Biochemist: The target is a C1q domain-containing protein from Dreissena polymorpha.

Target sequence: MFKTATCLLLLCLETSALSDGISPTMPELLTTINELKQRVSALEVKNSVGPIAFTAGLRNTLVHVGDHQHIVFDIVRTNIGGAYNPVDGHFIAPVRGAYVFFVMLTNFVDHAASVQLLRNGQFLGHVLADDTGNAFSTSTLAVTAQLEVGDHVWV

Starting minibinder: MLAFILAKKLDDGDEASASSFRDSDNIRLTIFTIKSGNNTYLFIFLFVRDDDGDIDVYSYELRIRFDDDGDVELLDADYQRYRRHR

Structure prediction before any mutation:
Amino acid sequence: MFKTATCLLLLCLETSALSDGISPTMPELLTTINELKQRVSALEVKNSVGPIAFTAGLRNTLVHVGDHQHIVFDIVRTNIGGAYNPVDGHFIAPVRGAYVFFVMLTNFVDHAASVQLLRNGQFLGHVLADDTGNAFSTSTLAVTAQLEVGDHVWV
Amino acid sequence: MLAFILAKKLDDGDEASASSFRDSDNIRLTIFTIKSGNNTYLFIFLFVRDDDGDIDVYSYELRIRFDDDGDVELLDADYQRYRRHR
Repeated sequence: MFKTATCLLLLCLETSALSDGISPTMPELLTTINELKQRVSALEVKNSVGPIAFTAGLRNTLVHVGDHQHIVFDIVRTNIGGAYNPVDGHFIAPVRGAYVFFVMLTNFVDHAASVQLLRNGQFLGHVLADDTGNAFSTSTLAVTAQLEVGDHVWV
Repeated sequence: MLAFILAKKLDDGDEASASSFRDSDNIRLTIFTIKSGNNTYLFIFLFVRDDDGDIDVYSYELRIRFDDDGDVELLDADYQRYRRHR
């Protein structure tokens, strides 16, 4: 069942990709999503997603990022459980358990960038976005880590 | 450089994955997926470079559920557009 929904959504996106340069499917996708959003907002009360989660990004593009640059994500979209602090860029685990961290970098022409994901200063993984041409690049990291209460995770 | 981070505490049996697609020189797509019980959470990031070389960022957060027949039900959707200069 999970794979079926993922396949359907990927097929919709791949249809747009296969039609790239020939079909205007991207405007249709955006229009459909906006219409569904309006209908859901009018009809349902939003329920909480889970006890502990956050998403954050950068307000401004960073220029001349060094190797293993510390990143403070200053645009917080969600912070359920209040575990992420945008002042120092640290996530602090409030409950023992397994956590997933997704980190995505997008780099523009003429710049390579790398960052590390750290737990209490211990290396968990890194992301390198290399750009060797006129195309911009994206790179992702997905890490599952067992955290104890009070563990700090940062980029 | 642009960067995004997402973290979530996993319950027993939850699964998480990430997928990236390159459509052309001007389009990049990344999807983060978390399966939790009957709910599937999709975090979709679409990057589009326009004719002026500016990069638009679109993000979609979808919550879906499969019914007993395996059909997809959209339970929640959120959409945000950002505009970036190169």

Every structure and outcome here is predicted, with no binding measurements involved.

The first trial is p.Asp11Leu, at a binder loop residue with no steady target contact. What happens?

Structural biologist: The predicted effect is neutral, so the parent sequence, meaning the best design so far, stays as it is. Leucine finds no lasting partner either, which probably explains why losing the charge matters little.

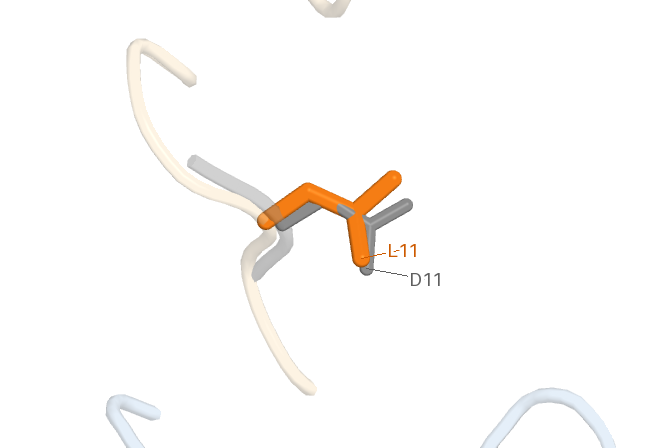
The binder's p.Asp11Leu swap, with the old side chain gray and the new one orange; target residues, blue in close-ups, are too distant to appear here. Dashes in these pictures mark polar contacts in a single prediction; the discussion ignores those that don't recur across predictions.

Biochemist: Binder Ala77, in strand 6, grazes target Lys37. What does p.Ala77Asp do?

Structural biologist: It makes no real predicted difference and is dropped. Aspartate could in principle pair with lysine, but no steady contact forms.

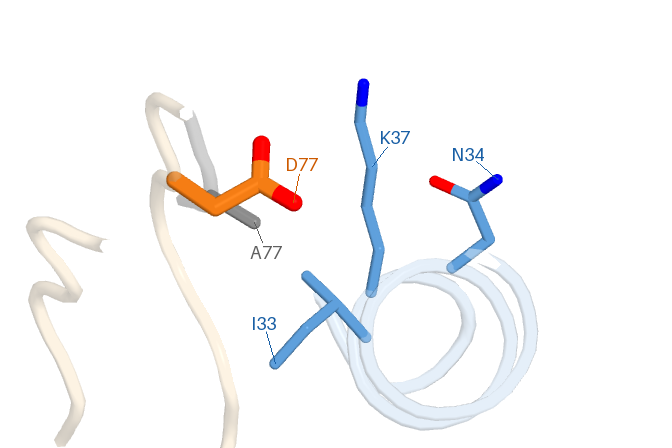
The p.Ala77Asp swap near target Ile33, Asn34 and Lys37.

Biochemist: In the same strand, binder Leu74 rests against target Leu36. How about p.Leu74Ile?

Structural biologist: Again the predicted effect is neutral, and leucine stays. Isoleucine loses that contact while binder Tyr41 and Arg84 gain others, so the loss may be unimportant or offset.

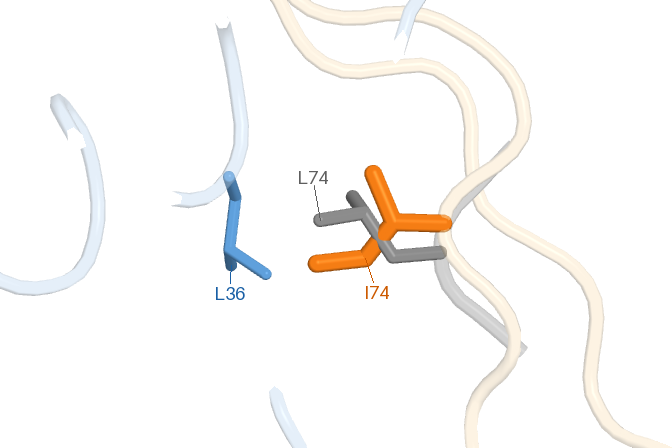
The p.Leu74Ile swap beside target Leu36.

Biochemist: And p.Tyr79Trp, where the binder's tyrosine brushes target Asn34 and Lys37?

Structural biologist: The prediction hardly moves, so the parent sequence stands. The larger ring makes no steady target contact, suggesting that its extra surface goes unused.

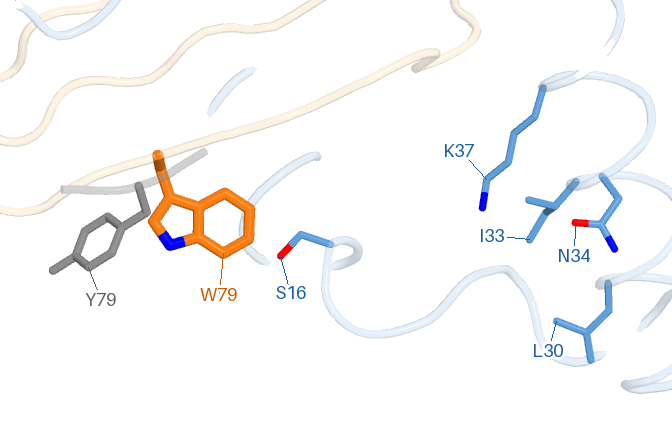
The p.Tyr79Trp swap with target residues including Ile33, Asn34 and Lys37.

Biochemist: Binder Leu2, in strand 1, shares a backbone hydrogen bond with target Thr106. What comes of p.Leu2Gln?

Structural biologist: Its predicted effect is neutral, and it is not kept. Glutamine preserves that bond, lies against target Thr61 and Phe108, and hydrogen-bonds to Thr61. The contacts don't explain why these additions bring no benefit.

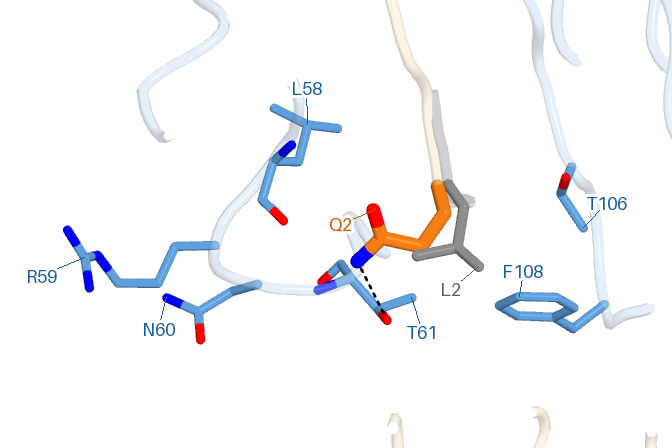
The p.Leu2Gln swap with target residues including Thr61, Thr106 and Phe108.

Biochemist: Binder Ala18, in strand 2, touches target Phe102. What about p.Ala18Phe?

Structural biologist: This trial is predicted to be level with the parent sequence, which keeps alanine. The ring reaches target Thr140 and Ala142 as well as Phe102, but the binder shifts and its Ile34 loses contact with Phe102. One piece of packing may simply replace another.

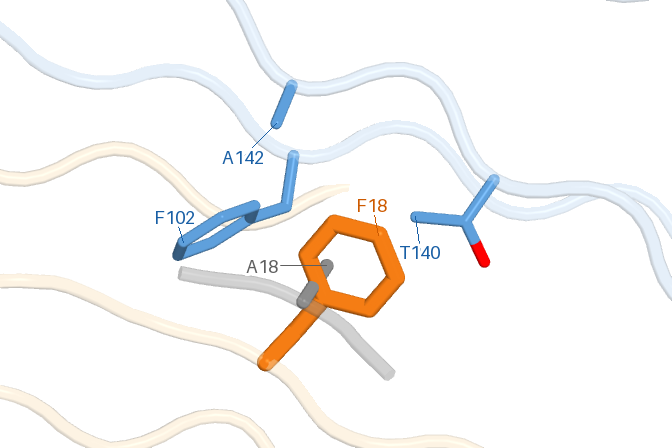
The p.Ala18Phe swap with target Phe102, Thr140 and Ala142.

Biochemist: Further along that strand, binder Arg22 has no consistent target partner. Does p.Arg22His matter?

Structural biologist: The predicted effect is negligible, and arginine remains. The binder repositions, but histidine is also unengaged, so this side chain probably contributes little.

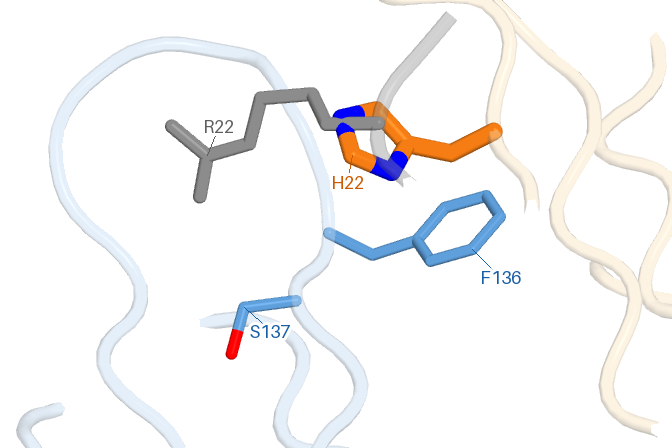
The p.Arg22His swap near target Phe136 and Ser137.

Biochemist: Binder Ile34, in strand 3, lies against target Phe102. How does p.Ile34Gly fare?

Structural biologist: The predicted effect is strongly negative, and the swap is discarded. Glycine has no side chain to cover the target's aromatic ring, and the contact disappears. Its flexibility may also destabilize the strand, which could explain why losing the same contact was tolerated with p.Ala18Phe.

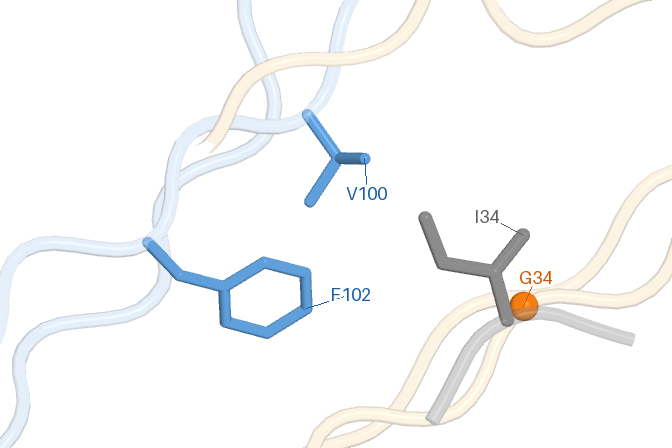
The p.Ile34Gly swap with target Val100 and Phe102.

Biochemist: Binder Phe47, in strand 4, contacts target Met104, Thr106, Phe136 and Thr138. What follows from p.Phe47Leu?

Structural biologist: The predicted effect is positive, making this the new parent sequence. Leucine gives up target Thr138 but holds the other partners. The binder shifts, bringing its Tyr41 against target Ser48 and its Tyr79 against target Val40. A smaller hydrophobic side chain may let the surfaces settle together more comfortably, though the contacts alone don't establish that.

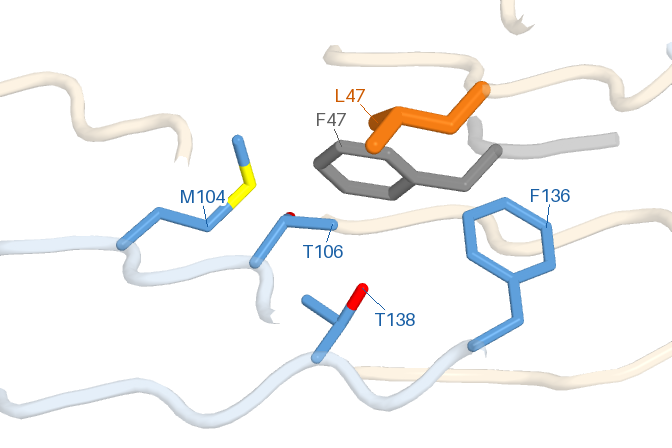
The p.Phe47Leu swap with target Met104, Thr106, Phe136 and Thr138.

Biochemist: The next trial combines p.Phe4Ile, p.Lys35Pro and p.Asp76Asn. Binder Phe4, in strand 1, touches target Gly57 and Met104, with a backbone hydrogen bond to the latter. Binder Lys35 has no steady contact in this parent sequence, while Asp76 skims target Val45, Asn47 and Ser48. What is the result?

Structural biologist: Together they have a large negative predicted effect, and none is kept. Binder Ile4 retains target Met104 but loses Gly57, Pro35 meets target Phe2, and Asn76 stays peripheral. Losing the ring could hurt, as could putting proline, which lacks a backbone amide hydrogen, into strand 3. This trial cannot separate the causes.

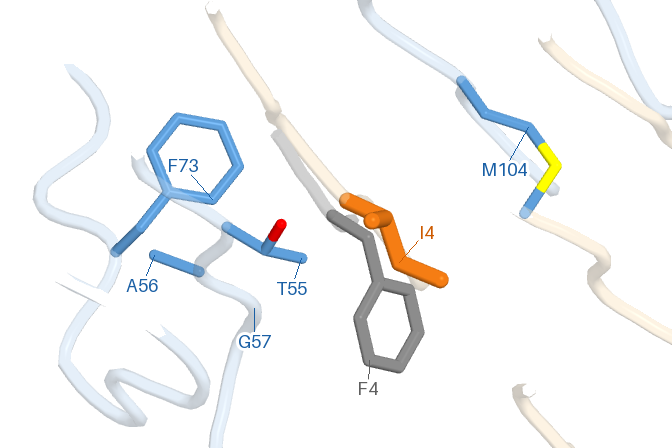
The p.Phe4Ile swap with target Thr55, Ala56, Gly57, Phe73 and Met104.

Biochemist: What about p.Phe4Met, p.Asn26Phe and p.Tyr41Val together? Binder Phe4 starts with those same contacts, and loop residue Asn26 grazes target Phe136. Binder Tyr41, in strand 4, rests on target Ser48 and Val49 and hydrogen-bonds to the Ser48 backbone.

Structural biologist: The predicted effect is sharply negative, leaving the parent sequence unchanged. Binder Met4 keeps only the backbone bond, and neither Phe26 nor Val41 holds a target contact. Lost aromatic packing at positions 4 and 41 is a plausible cause, but no single swap can be blamed.

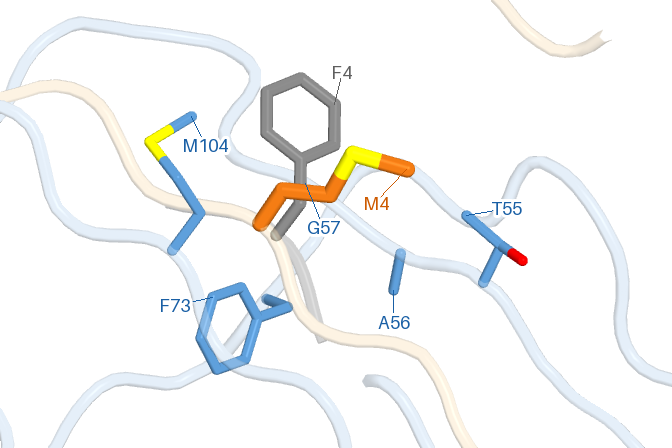
The p.Phe4Met swap with target Thr55, Ala56, Gly57, Phe73 and Met104.

Biochemist: Binder Phe21, in strand 2, only just reaches target Cys12. What does p.Phe21Asn change?

Structural biologist: Very little in the prediction, so phenylalanine stays. Asparagine makes no steady contact, suggesting that the glancing one was dispensable.

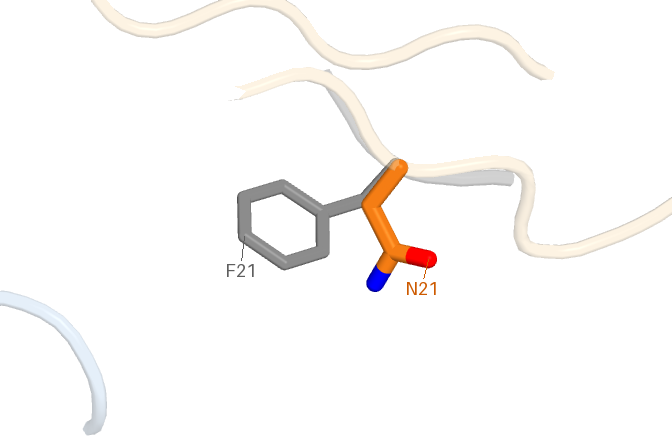
The p.Phe21Asn swap, with the old binder overlaid on the new pose and no target residue near enough to draw.

Biochemist: How does p.Phe4Trp do, replacing the binder ring that sits against target Gly57 and Met104?

Structural biologist: It has a positive predicted effect and joins the parent sequence. Tryptophan keeps those contacts and the backbone bond, and adds target Thr55 and Ala56 as the binder shifts. Its broader ring probably bridges the two target strands more fully. That fits the reduced packing of isoleucine and methionine here, although those came with other swaps.

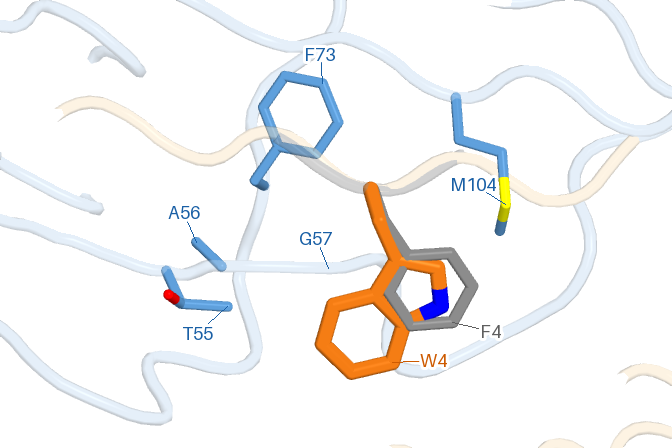
The p.Phe4Trp swap with target Thr55, Ala56, Gly57, Phe73 and Met104.

Biochemist: Now take p.Lys9Arg, p.Tyr60Trp and p.Arg84Tyr. Binder Lys9, in strand 1, lies against target Ile52, Val95 and Tyr99 and pairs backbones with Ile52. Binder Tyr60 brushes target Arg77. Binder Arg84, in strand 6, touches target Arg59 and hydrogen-bonds to the backbones of Leu58 and Arg59. What happens?

Structural biologist: The combined predicted effect is positive, and all three carry forward. Binder Arg9 keeps lysine's contacts and adds a hydrogen bond to the target's Arg96 backbone, while Trp60 remains marginal. Binder Tyr84 keeps the bond to target Leu58 and nestles against Leu58, Asn60, Thr61 and Phe108. The new bond or the ring's coverage of these loops may help, but neither is isolated here.

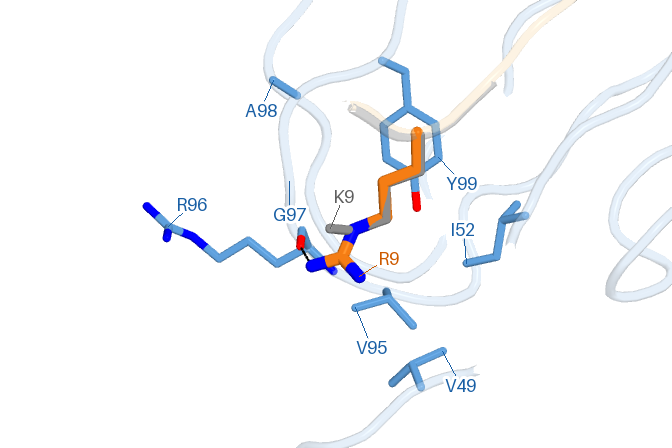
The p.Lys9Arg swap with target residues including Ile52, Val95, Arg96 and Tyr99.

Biochemist: Binder Ser17, in strand 2, makes faint contact with target Phe102. And p.Ser17Val?

Structural biologist: The predicted effect is neutral, and serine is retained. Valine generally suits strands, but it too only skims that ring, so it probably adds little to the interface.

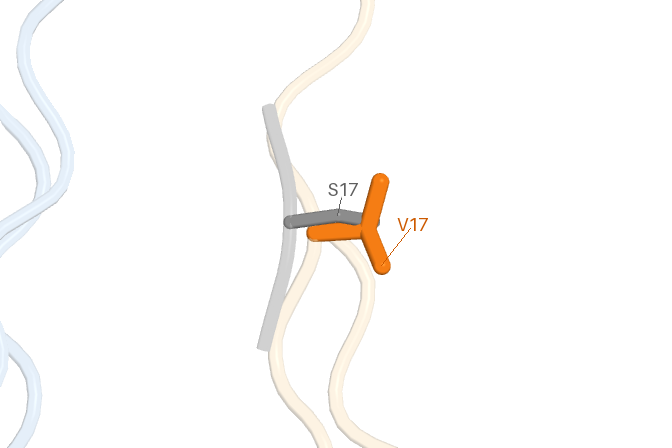
The p.Ser17Val swap, with no target residue close enough to show.

Biochemist: Binder Leu6, in strand 1, touches target Thr55 and Phe102 and pairs backbones with Phe102. What does p.Leu6Ala do?

Structural biologist: The prediction is essentially unchanged, and so the parent sequence keeps leucine. Alanine loses the packing but preserves the backbone bond, while binder Glu61 gains packing against target Thr55. The backbone may matter more than the side chain here.

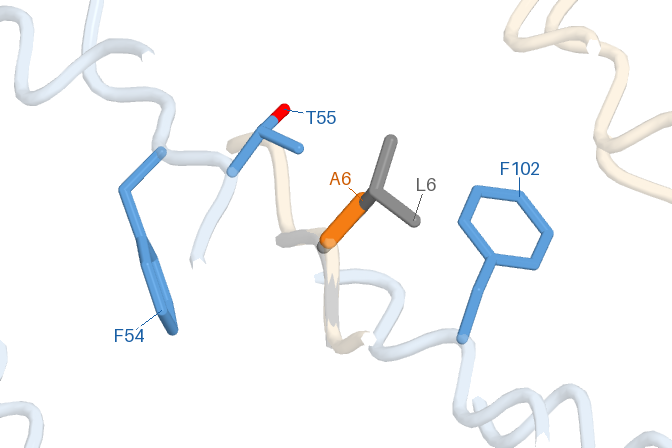
The p.Leu6Ala swap with target Phe54, Thr55 and Phe102.

Biochemist: Another trial joins p.Ile5Leu, p.Thr30Trp and p.Glu61Trp. Binder Ile5, in strand 1, contacts target Phe54, Ala56, Phe73 and Val103, pairing backbones with Ala56. Binder Thr30, in strand 3, touches target Met104 and Thr140. Binder Glu61, in strand 5, hydrogen-bonds to target Thr55 and forms a salt bridge with Arg77. How does it turn out?

Structural biologist: The predicted effect is strongly negative, so all three are dropped. Binder Leu5 keeps the backbone bond but trades packing against target Ala56 and Val103 for Val155. Binder Trp30 adds target Thr138 and Ser139, while Trp61 loses both the hydrogen bond and the salt bridge. Lost polar pairing, crowding by the tryptophans or a poorer fit of strand 1 could each contribute.

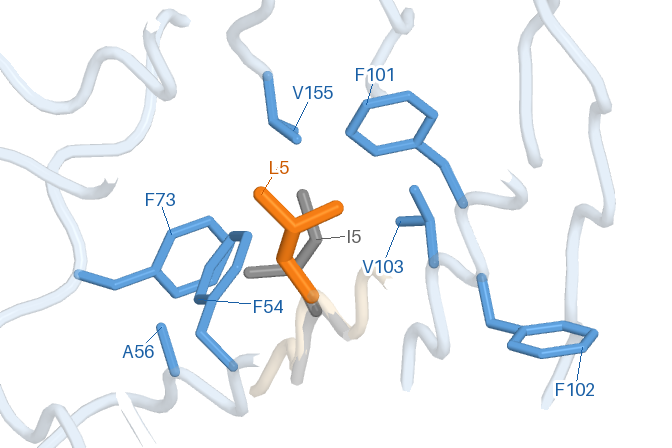
The p.Ile5Leu swap with target residues including Phe54, Ala56, Phe73, Val103 and Val155.

Biochemist: Binder Arg9 lies against target Ile52, Val95 and Tyr99 and bonds to the backbones of Ile52 and Arg96. What about p.Arg9Met?

Structural biologist: This swap is predicted to be neutral, and arginine stays. Methionine keeps all of those contacts except the bond to target Arg96. The position therefore seems to rely on a long side chain's nonpolar part or on its backbone, more than on charge.

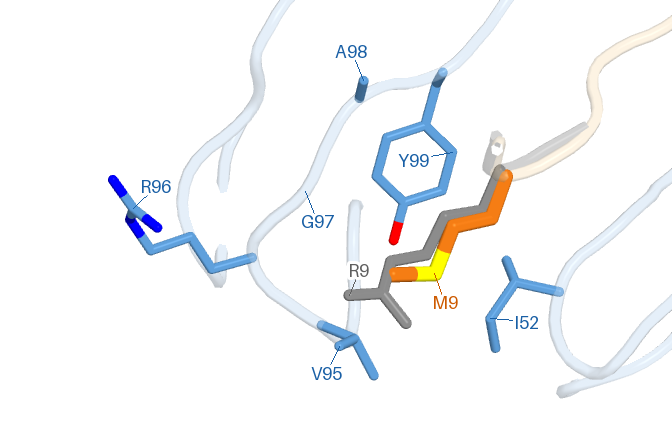
The p.Arg9Met swap, with the old binder overlaid on the new pose, near target residues including Ile52, Val95, Arg96 and Tyr99.

Biochemist: Which design is best overall?

Structural biologist: The one carrying p.Phe4Trp, p.Lys9Arg, p.Phe47Leu, p.Tyr60Trp and p.Arg84Tyr. Against the start, the predicted effect is strongly positive, and the interface is modelled with confidence.

Final sequence: MLAWILAKRLDDGDEASASSFRDSDNIRLTIFTIKSGNNTYLFIFLLVRDDDGDIDVYSWELRIRFDDDGDVELLDADYQRYRYHR

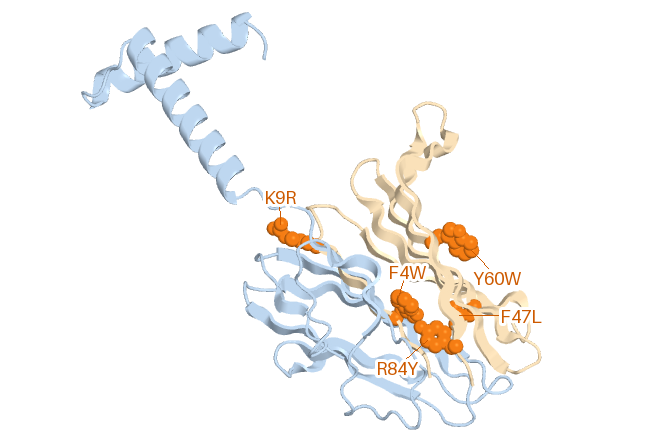
The whole final complex, with the target pale blue, the binder pale orange and side chains that differ from the start as orange spheres.

Biochemist: So what does this target want from a binder?

Structural biologist: The predictions favor a binder whose first strand runs between two target strands, pairing backbones along target Ile52 to Leu58 on one side and Ala98 to Thr106 on the other. Binder position 4 does best with a broad aromatic ring, tryptophan among those tried. Binder Ile5 sits in a hydrophobic patch around target Phe54 and Phe73, position 6 tolerates alanine, and position 9 accepts a long side chain with or without charge.

Beyond that strand, they favor hydrophobic cover: binder Ile34 over target Val100 and Phe102, and leucine rather than phenylalanine at binder position 47, against target Met104, Thr106 and Phe136. The best design also pairs binder Glu61 and Asp78 with target Arg77 and lays binder Tyr84 across the target's loops, though their separate contributions are untested.

The predictions argue against glycine at binder position 34. Less certainly, since these swaps came in groups, they discourage removing the ring at position 4, putting proline in strand 3, or placing tryptophan at positions 30 and 61. Single swaps at positions with little or no target contact bring no predicted gain.